# Minibinder design against the SelB winged helix

The target is the winged helix of elongation factor SelB from Anaeroglobus geminatus.

Target sequence: MSDGACKEEGSLIAAASFTVKFNEKQTALRKKIEETVLKSGYTPVKKAEFYSLDQEAEGVVEALCGSSFVQLTPEYVISGEYFNKAVQAIHDYIREHGRMALGDFRDITDSSRKSSMLILEYADSLDITRRVENYRVLGSYWNRQQ

Starting binder sequence: GNPPSYGQNLFLTFPFKKRLFKQLEELLKQFPSAIVKENKKYKWINIAVKAEEKEEAYRKIVELLASQ

All structures here are computed, and every verdict on binding comes from a predicted interface score rather than a measurement.

## Variant 1: N2P and K50Q

Both mutations fall in binder loops, where N2 has no stable contact with the target and K50 rests against target Y141. The variant outperforms the starting design in silico and becomes the template.

P2 also stays clear of the target. Q50 keeps the contact with Y141 and adds a hydrogen bond to its backbone. That bond plausibly anchors the loop, although the proline arrives with it and may share the credit.

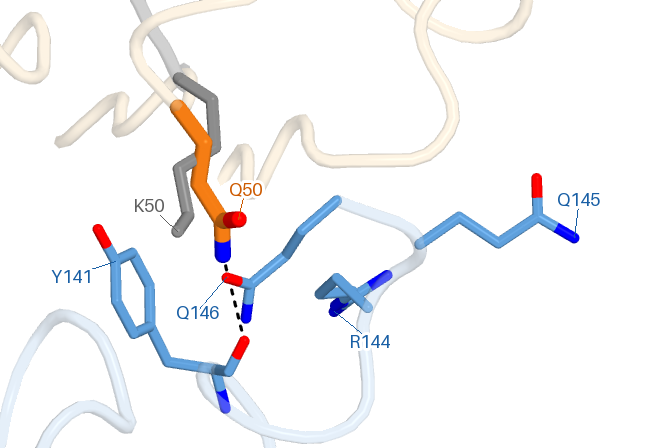
K50Q beside target Y141, R144, Q145 and Q146, with the old side chain gray, the new one orange and the target's residues blue. The close-ups each come from a single predicted structure, whose polar contacts are dashed; the text counts only contacts that most of the models share.

## Variant 2: Q8K and K37V

In the template, loop residue Q8 lies against target N84, while K37, on the second strand, forms a salt bridge with target D127. By the score, this variant is inferior, so the template stays.

The binder moves, leaving K8 only grazing N84 and V37 only grazing target S125 and L126. Binder Q50 picks up target Q145, but valine has no charge to offer D127. The lost salt bridge is a likely cost, alongside the weaker contact at position 8.

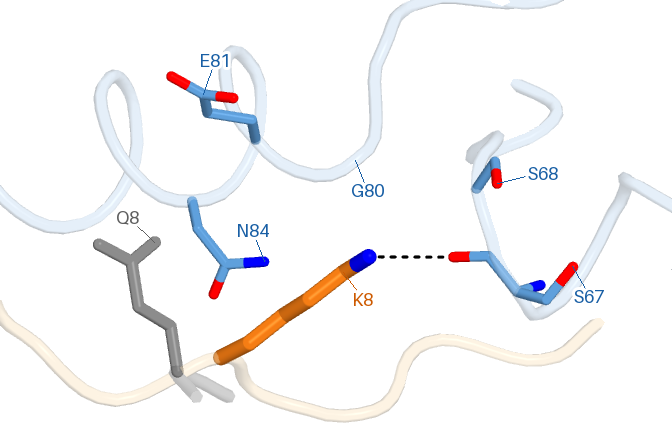
Q8K with target S67, S68, G80, E81 and N84.

## Variant 3: Q8F and E52P

Binder Q8, the neighbor of target N84, becomes aromatic, and proline replaces E52, a second-helix residue with no lasting target contact in the template. The predicted effect is negative, and neither mutation is kept.

F8 hardly reaches N84, and P52 makes no stable contact. As the binder repositions, its N9 loses the side-chain hydrogen bond to N84. The rigid ring may sit poorly on this polar surface, or the proline may disturb the helix.

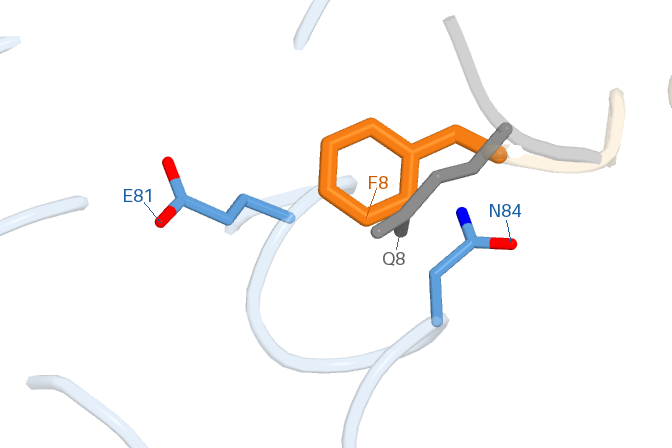
Q8F with target E81 and N84.

## Variant 4: A34D and E52R

The binder's A34 sits in a loop, just brushing target R144, and E52 is again the helical position with no firm contact. The model finds this variant far less likely to bind, and it is dropped.

No reliable placement emerges, so there are no new contacts to read. An aspartate near an arginine looks attractive on paper, but the template's sparse contacts at these two positions do not explain the result.

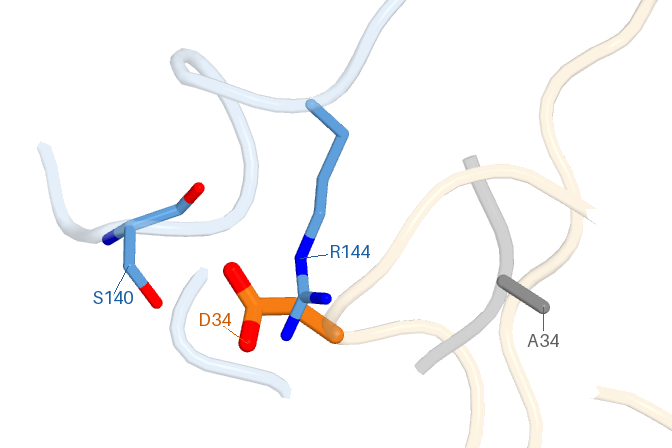
A34D with target S140 and R144, the variant laid onto the template's pose.

## Variant 5: F11V and N46V

F11, on the binder's first strand, nestles among target V70, F83, V87, L126 and I128. N46, on the third, hydrogen-bonds to target S125 and touches L126. With valine at both positions, the modelled interface deteriorates sharply, and the template is unchanged.

The model cannot settle on a bound arrangement. Valine is probably too short to fill the hydrophobic pocket that holds the phenyl ring, and its side chain cannot hydrogen-bond to S125. Either loss could be responsible.

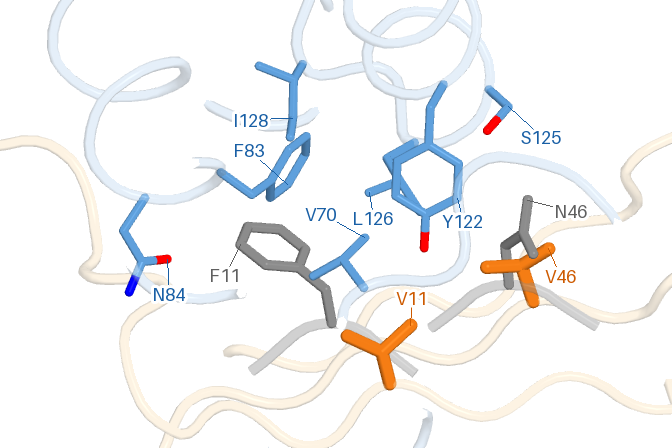
F11V and N46V with target V70, F83, N84, Y122, S125, L126 and I128.

## Variant 6: Q8T and I47F

Threonine shortens binder position 8, where glutamine meets target N84. Phenylalanine enlarges I47, a third-strand residue in marginal contact with target L126. The pair underperforms badly in silico and is set aside.

T8 and F47 make only glancing contact with those same partners. The larger change is nearby, where binder A48 and Q50 both let go of target Y141, backbone hydrogen bond included. The extra bulk at 47 may displace the strand, though the threonine could also contribute to the shift.

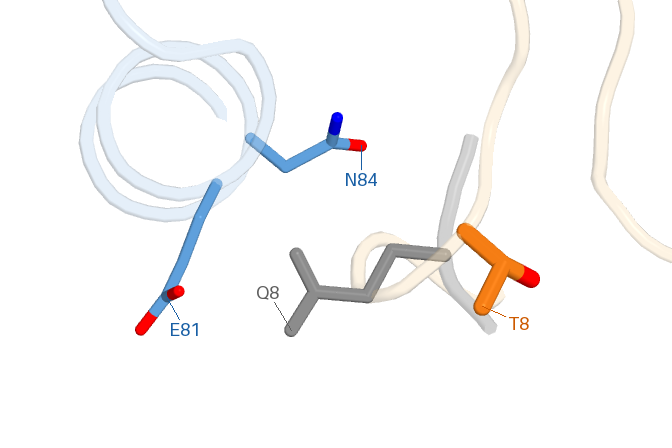
Q8T with target E81 and N84.

## Variant 7: F11M and E52L

Methionine takes the place of binder F11 in the pocket around target V70, F83 and L126, and leucine replaces E52, which has no regular partner on the target. The result is far inferior by the score and is not carried forward.

Again the complex has no trustworthy pose. Methionine is hydrophobic and longer than valine, so the pocket may need the shape of a flat, rigid ring as well. An effect of L52 cannot be excluded.

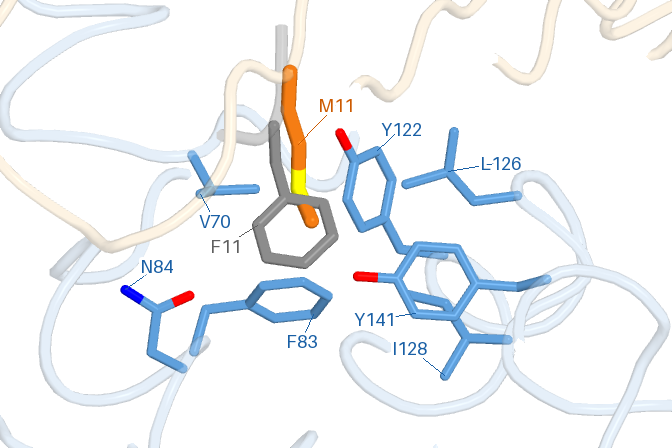
F11M with target V70, F83, N84, Y122, L126, I128 and Y141.

## Variant 8: S5G and Q50R

Binder loop residue S5 has no persistent target contact, whereas Q50 leans on target Y141 and hydrogen-bonds to its backbone. The predicted effect is about neutral, so the template stands.

R50 preserves both interactions, bonds to the backbone of target R144 as well, and reaches target Q146. In the adjusted pose, G5 skims Y141 and binder A34 makes a backbone hydrogen bond to R144, but binder Q8 leaves target N84. Gains on one side may be offset on the other.

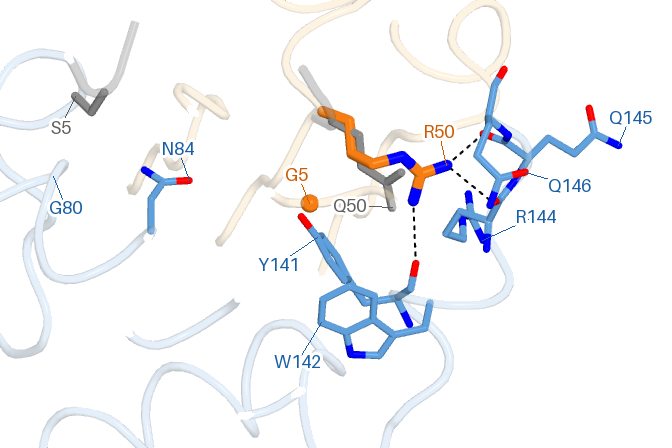
Q50R and S5G with target G80, N84, Y141, W142, R144, Q145 and Q146.

## Variant 9: N9F and F11Y

Binder loop residue N9 hydrogen-bonds to target N84 through both backbone and side chain, and also bonds to target Y141. F11 occupies the hydrophobic pocket next door. The modelled interface deteriorates greatly, and both mutations are discarded.

F9 rests on Y141 without any of those bonds. Y11 retains target V70, F83 and L126 and hydrogen-bonds to N84, but loses V87 and I128. The displaced binder also gives up contacts at N46, A48 and Q50. The hydroxyl may keep the ring from seating fully, compounding the losses at position 9.

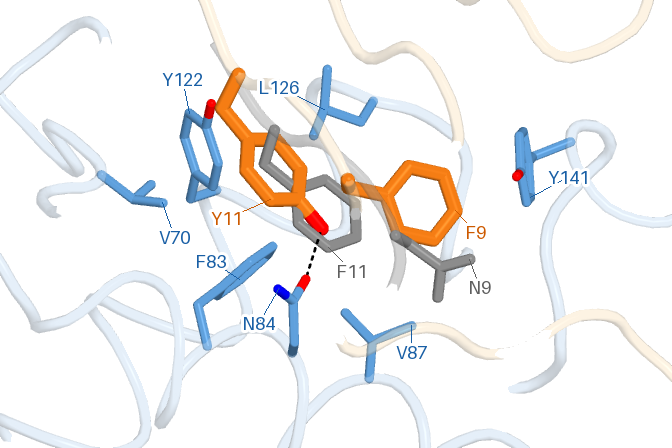
F11Y and N9F with target V70, F83, N84, V87, Y122, L126 and Y141.

## Variant 10: N9F and A34W

Phenylalanine again replaces binder N9, the link between target N84 and Y141, now alongside tryptophan at A34, on the fringe of target R144. By the model, binding is much less likely, and the template is retained.

F9 keeps the backbone bond to N84 and lies against Y141, but its side chain forms no hydrogen bonds. W34 merely brushes Y141 and R144. The binder shifts so that K37 gains target L126, while Q8, F11 and I35 lose target N84, I128 and R144, respectively. Aromatic bulk appears a poor substitute for well-placed polar bonds here.

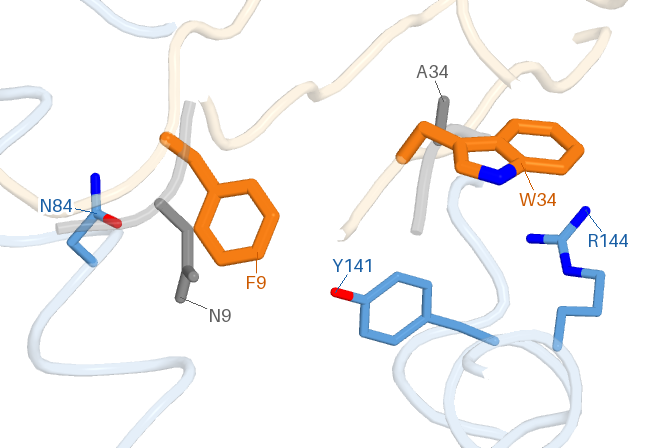
N9F and A34W with target N84, Y141 and R144.

## Variant 11: N9Q and K17T

Glutamine lengthens binder N9 by one methylene while keeping the amide that bonds to target N84 and Y141. K17, in another binder loop, has only a faint contact with target G10. The predicted effect is strongly negative, so neither mutation survives.

The pose changes somewhat, with T17 now grazing target D3. Q9 still bonds to Y141 and keeps the backbone bond to N84, but the side-chain bond to N84 is gone, as it is with phenylalanine. Asparagine's exact reach may therefore matter, although K17T is not tested separately.

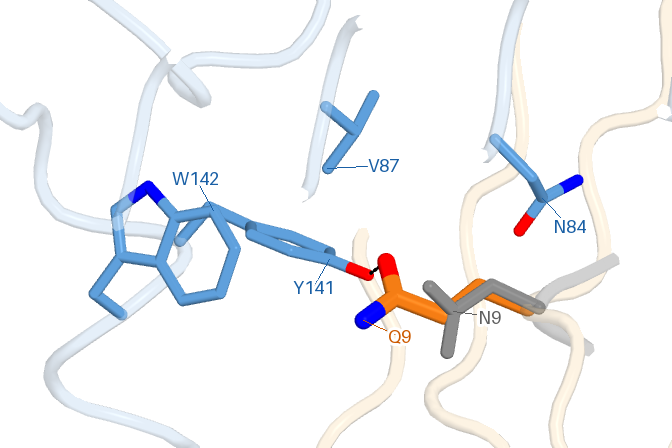
N9Q with target N84, V87, Y141 and W142.

## Variant 12: Q8Y and Q50K

Tyrosine replaces binder Q8 beside target N84, and Q50, bonded to the backbone of target Y141, reverts to lysine. This combination underperforms the template in silico and is left behind.

Y8 contacts both target E81 and N84, and binder P4 gains target S67. However, K50 touches Y141 without the backbone bond, and binder N9 loses its side-chain bond to N84. The added packing apparently fails to make up for the missing hydrogen bonds.

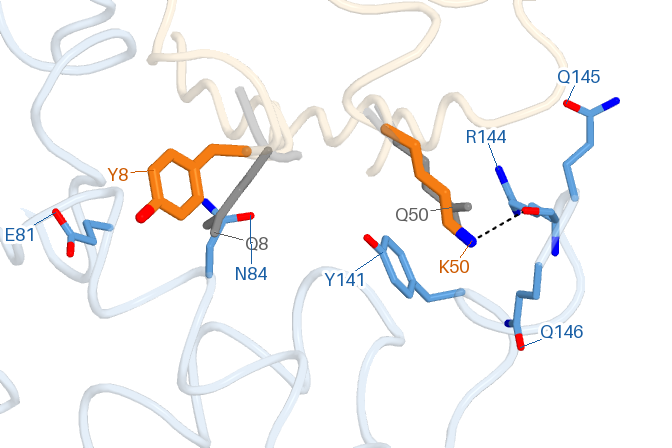
Q50K and Q8Y with target E81, N84, Y141, R144, Q145 and Q146.

## Variant 13: Q8M and E63A

Binder Q8, against target N84, becomes methionine, and E63, a second-helix residue without stable target contacts, becomes alanine. The modelled interface improves, and this variant is the new template.

M8 lies along the target helix across G80, E81 and N84, while A63 stays out of the interface. The binder resettles with Q50 reaching target Q145 and the N9 bonds intact. A flexible, uncharged side chain may follow this surface better than lysine, threonine or a ring, though E63A could help indirectly.

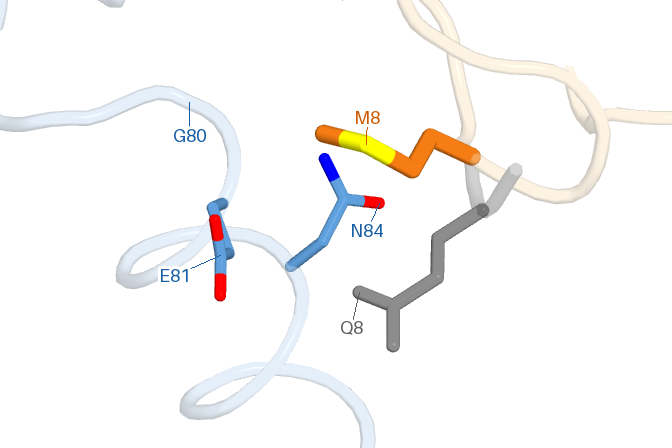
Q8M with target G80, E81 and N84.

## Variant 14: T13S and V62M

T13, on the binder's first strand, lightly touches target Q71 and Y122, and V62, in the second helix, has no regular target contact. By the score, the variant is about level with the template, which stays in place.

S13 keeps the same light contacts, and M62 adds none. With a shift in pose, target Q145 loses its packing and hydrogen bond with binder Q50 and meets binder P32 instead. The methyl group of T13 seems to contribute little.

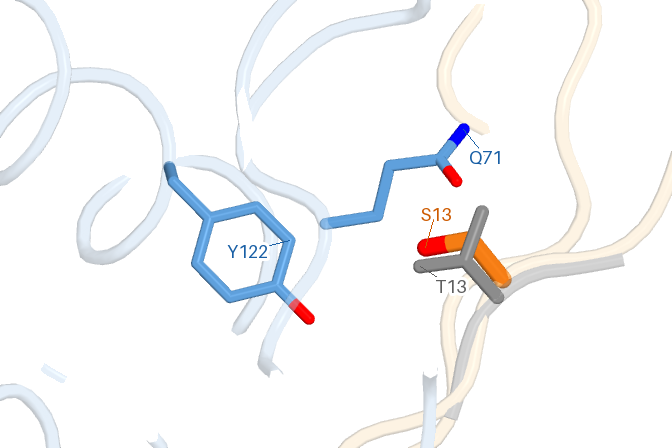
T13S with target Q71 and Y122.

## Variant 15: A51K and K54A

These mutations move a lysine along the binder's second helix, between two positions that have no sustained target contact. The modelled interface is essentially as good as before, and the template is kept.

Neither new residue engages the target. The binder repositions, its G1 forming a backbone-to-backbone hydrogen bond with target S17, and target Q145 again trades binder Q50 for P32. The bond from Q50 to Q145 thus looks replaceable.

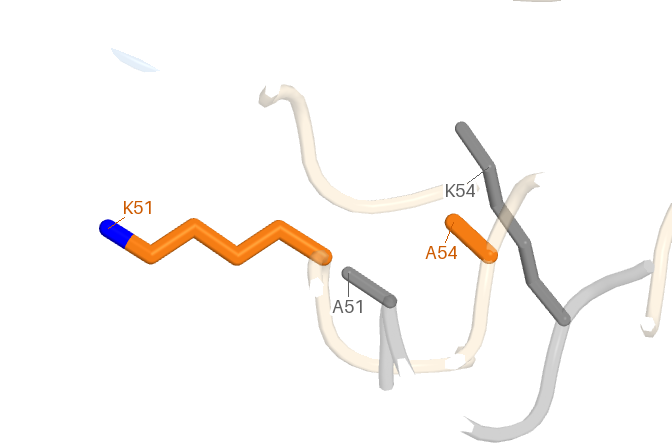
A51K and K54A, with no target residue close enough to be drawn.

## Variant 16: F11H and Y58Q

In the current template, binder F11 sits among target V70, F83, L126 and I128, while Y58, in the second helix, only skims target A16. The variant is much less likely to bind, by the model, and is rejected.

The binder adopts a different pose, with H11 in tenuous contact with target C65, Y122 and L126 and Q58 making no stable contact. A smaller, polar ring probably suits the hydrophobic pocket poorly. Every replacement of F11 accompanies a large predicted loss, though always with a second mutation.

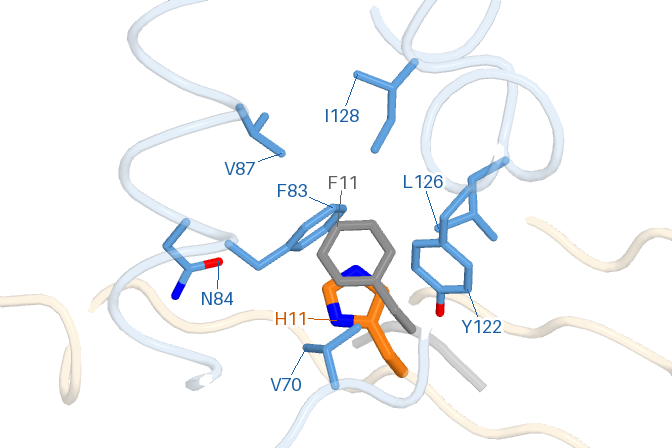
F11H with target V70, F83, N84, V87, Y122, L126 and I128.

## The final design and what the target wants

The best design is variant 13, carrying N2P, Q8M, K50Q and E63A. It is far superior to the starting design by the score, and its interface is predicted with confidence.

Final binder sequence: GPPPSYGMNLFLTFPFKKRLFKQLEELLKQFPSAIVKENKKYKWINIAVQAEEKEEAYRKIVALLASQ

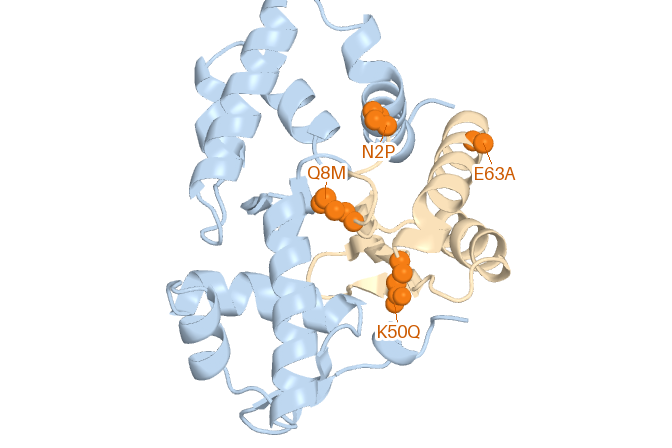
The whole final complex, with the target pale blue, the binder pale orange and the side chains that differ from the start as orange spheres.

The predictions favor phenylalanine at binder position 11, filling the pocket of target V70, F83, L126 and I128, and asparagine at 9, bridging target N84 and Y141. They favor flexible methionine at 8, along target G80, E81 and N84, and a side chain at 50 that bonds to the target's Y141 backbone, as glutamine and arginine do.

With less direct evidence, they support keeping binder K37 for target D127 and binder N46 for target S125. Binder I35 and A48 cover target L126 and Y141, and binder Y42 and W44 together cover target Q71 through P74, but these four positions are untested.

Because the mutations come in pairs, the warnings are inferences. The predictions disfavor smaller, more flexible or more polar residues at binder position 11, longer or aromatic ones at 9, and added bulk or charge at 34. Rings, lysine or threonine at 8 and phenylalanine at 47 also look best avoided, as does any change that breaks the binder's hydrogen bonds to target N84 or the Y141 backbone.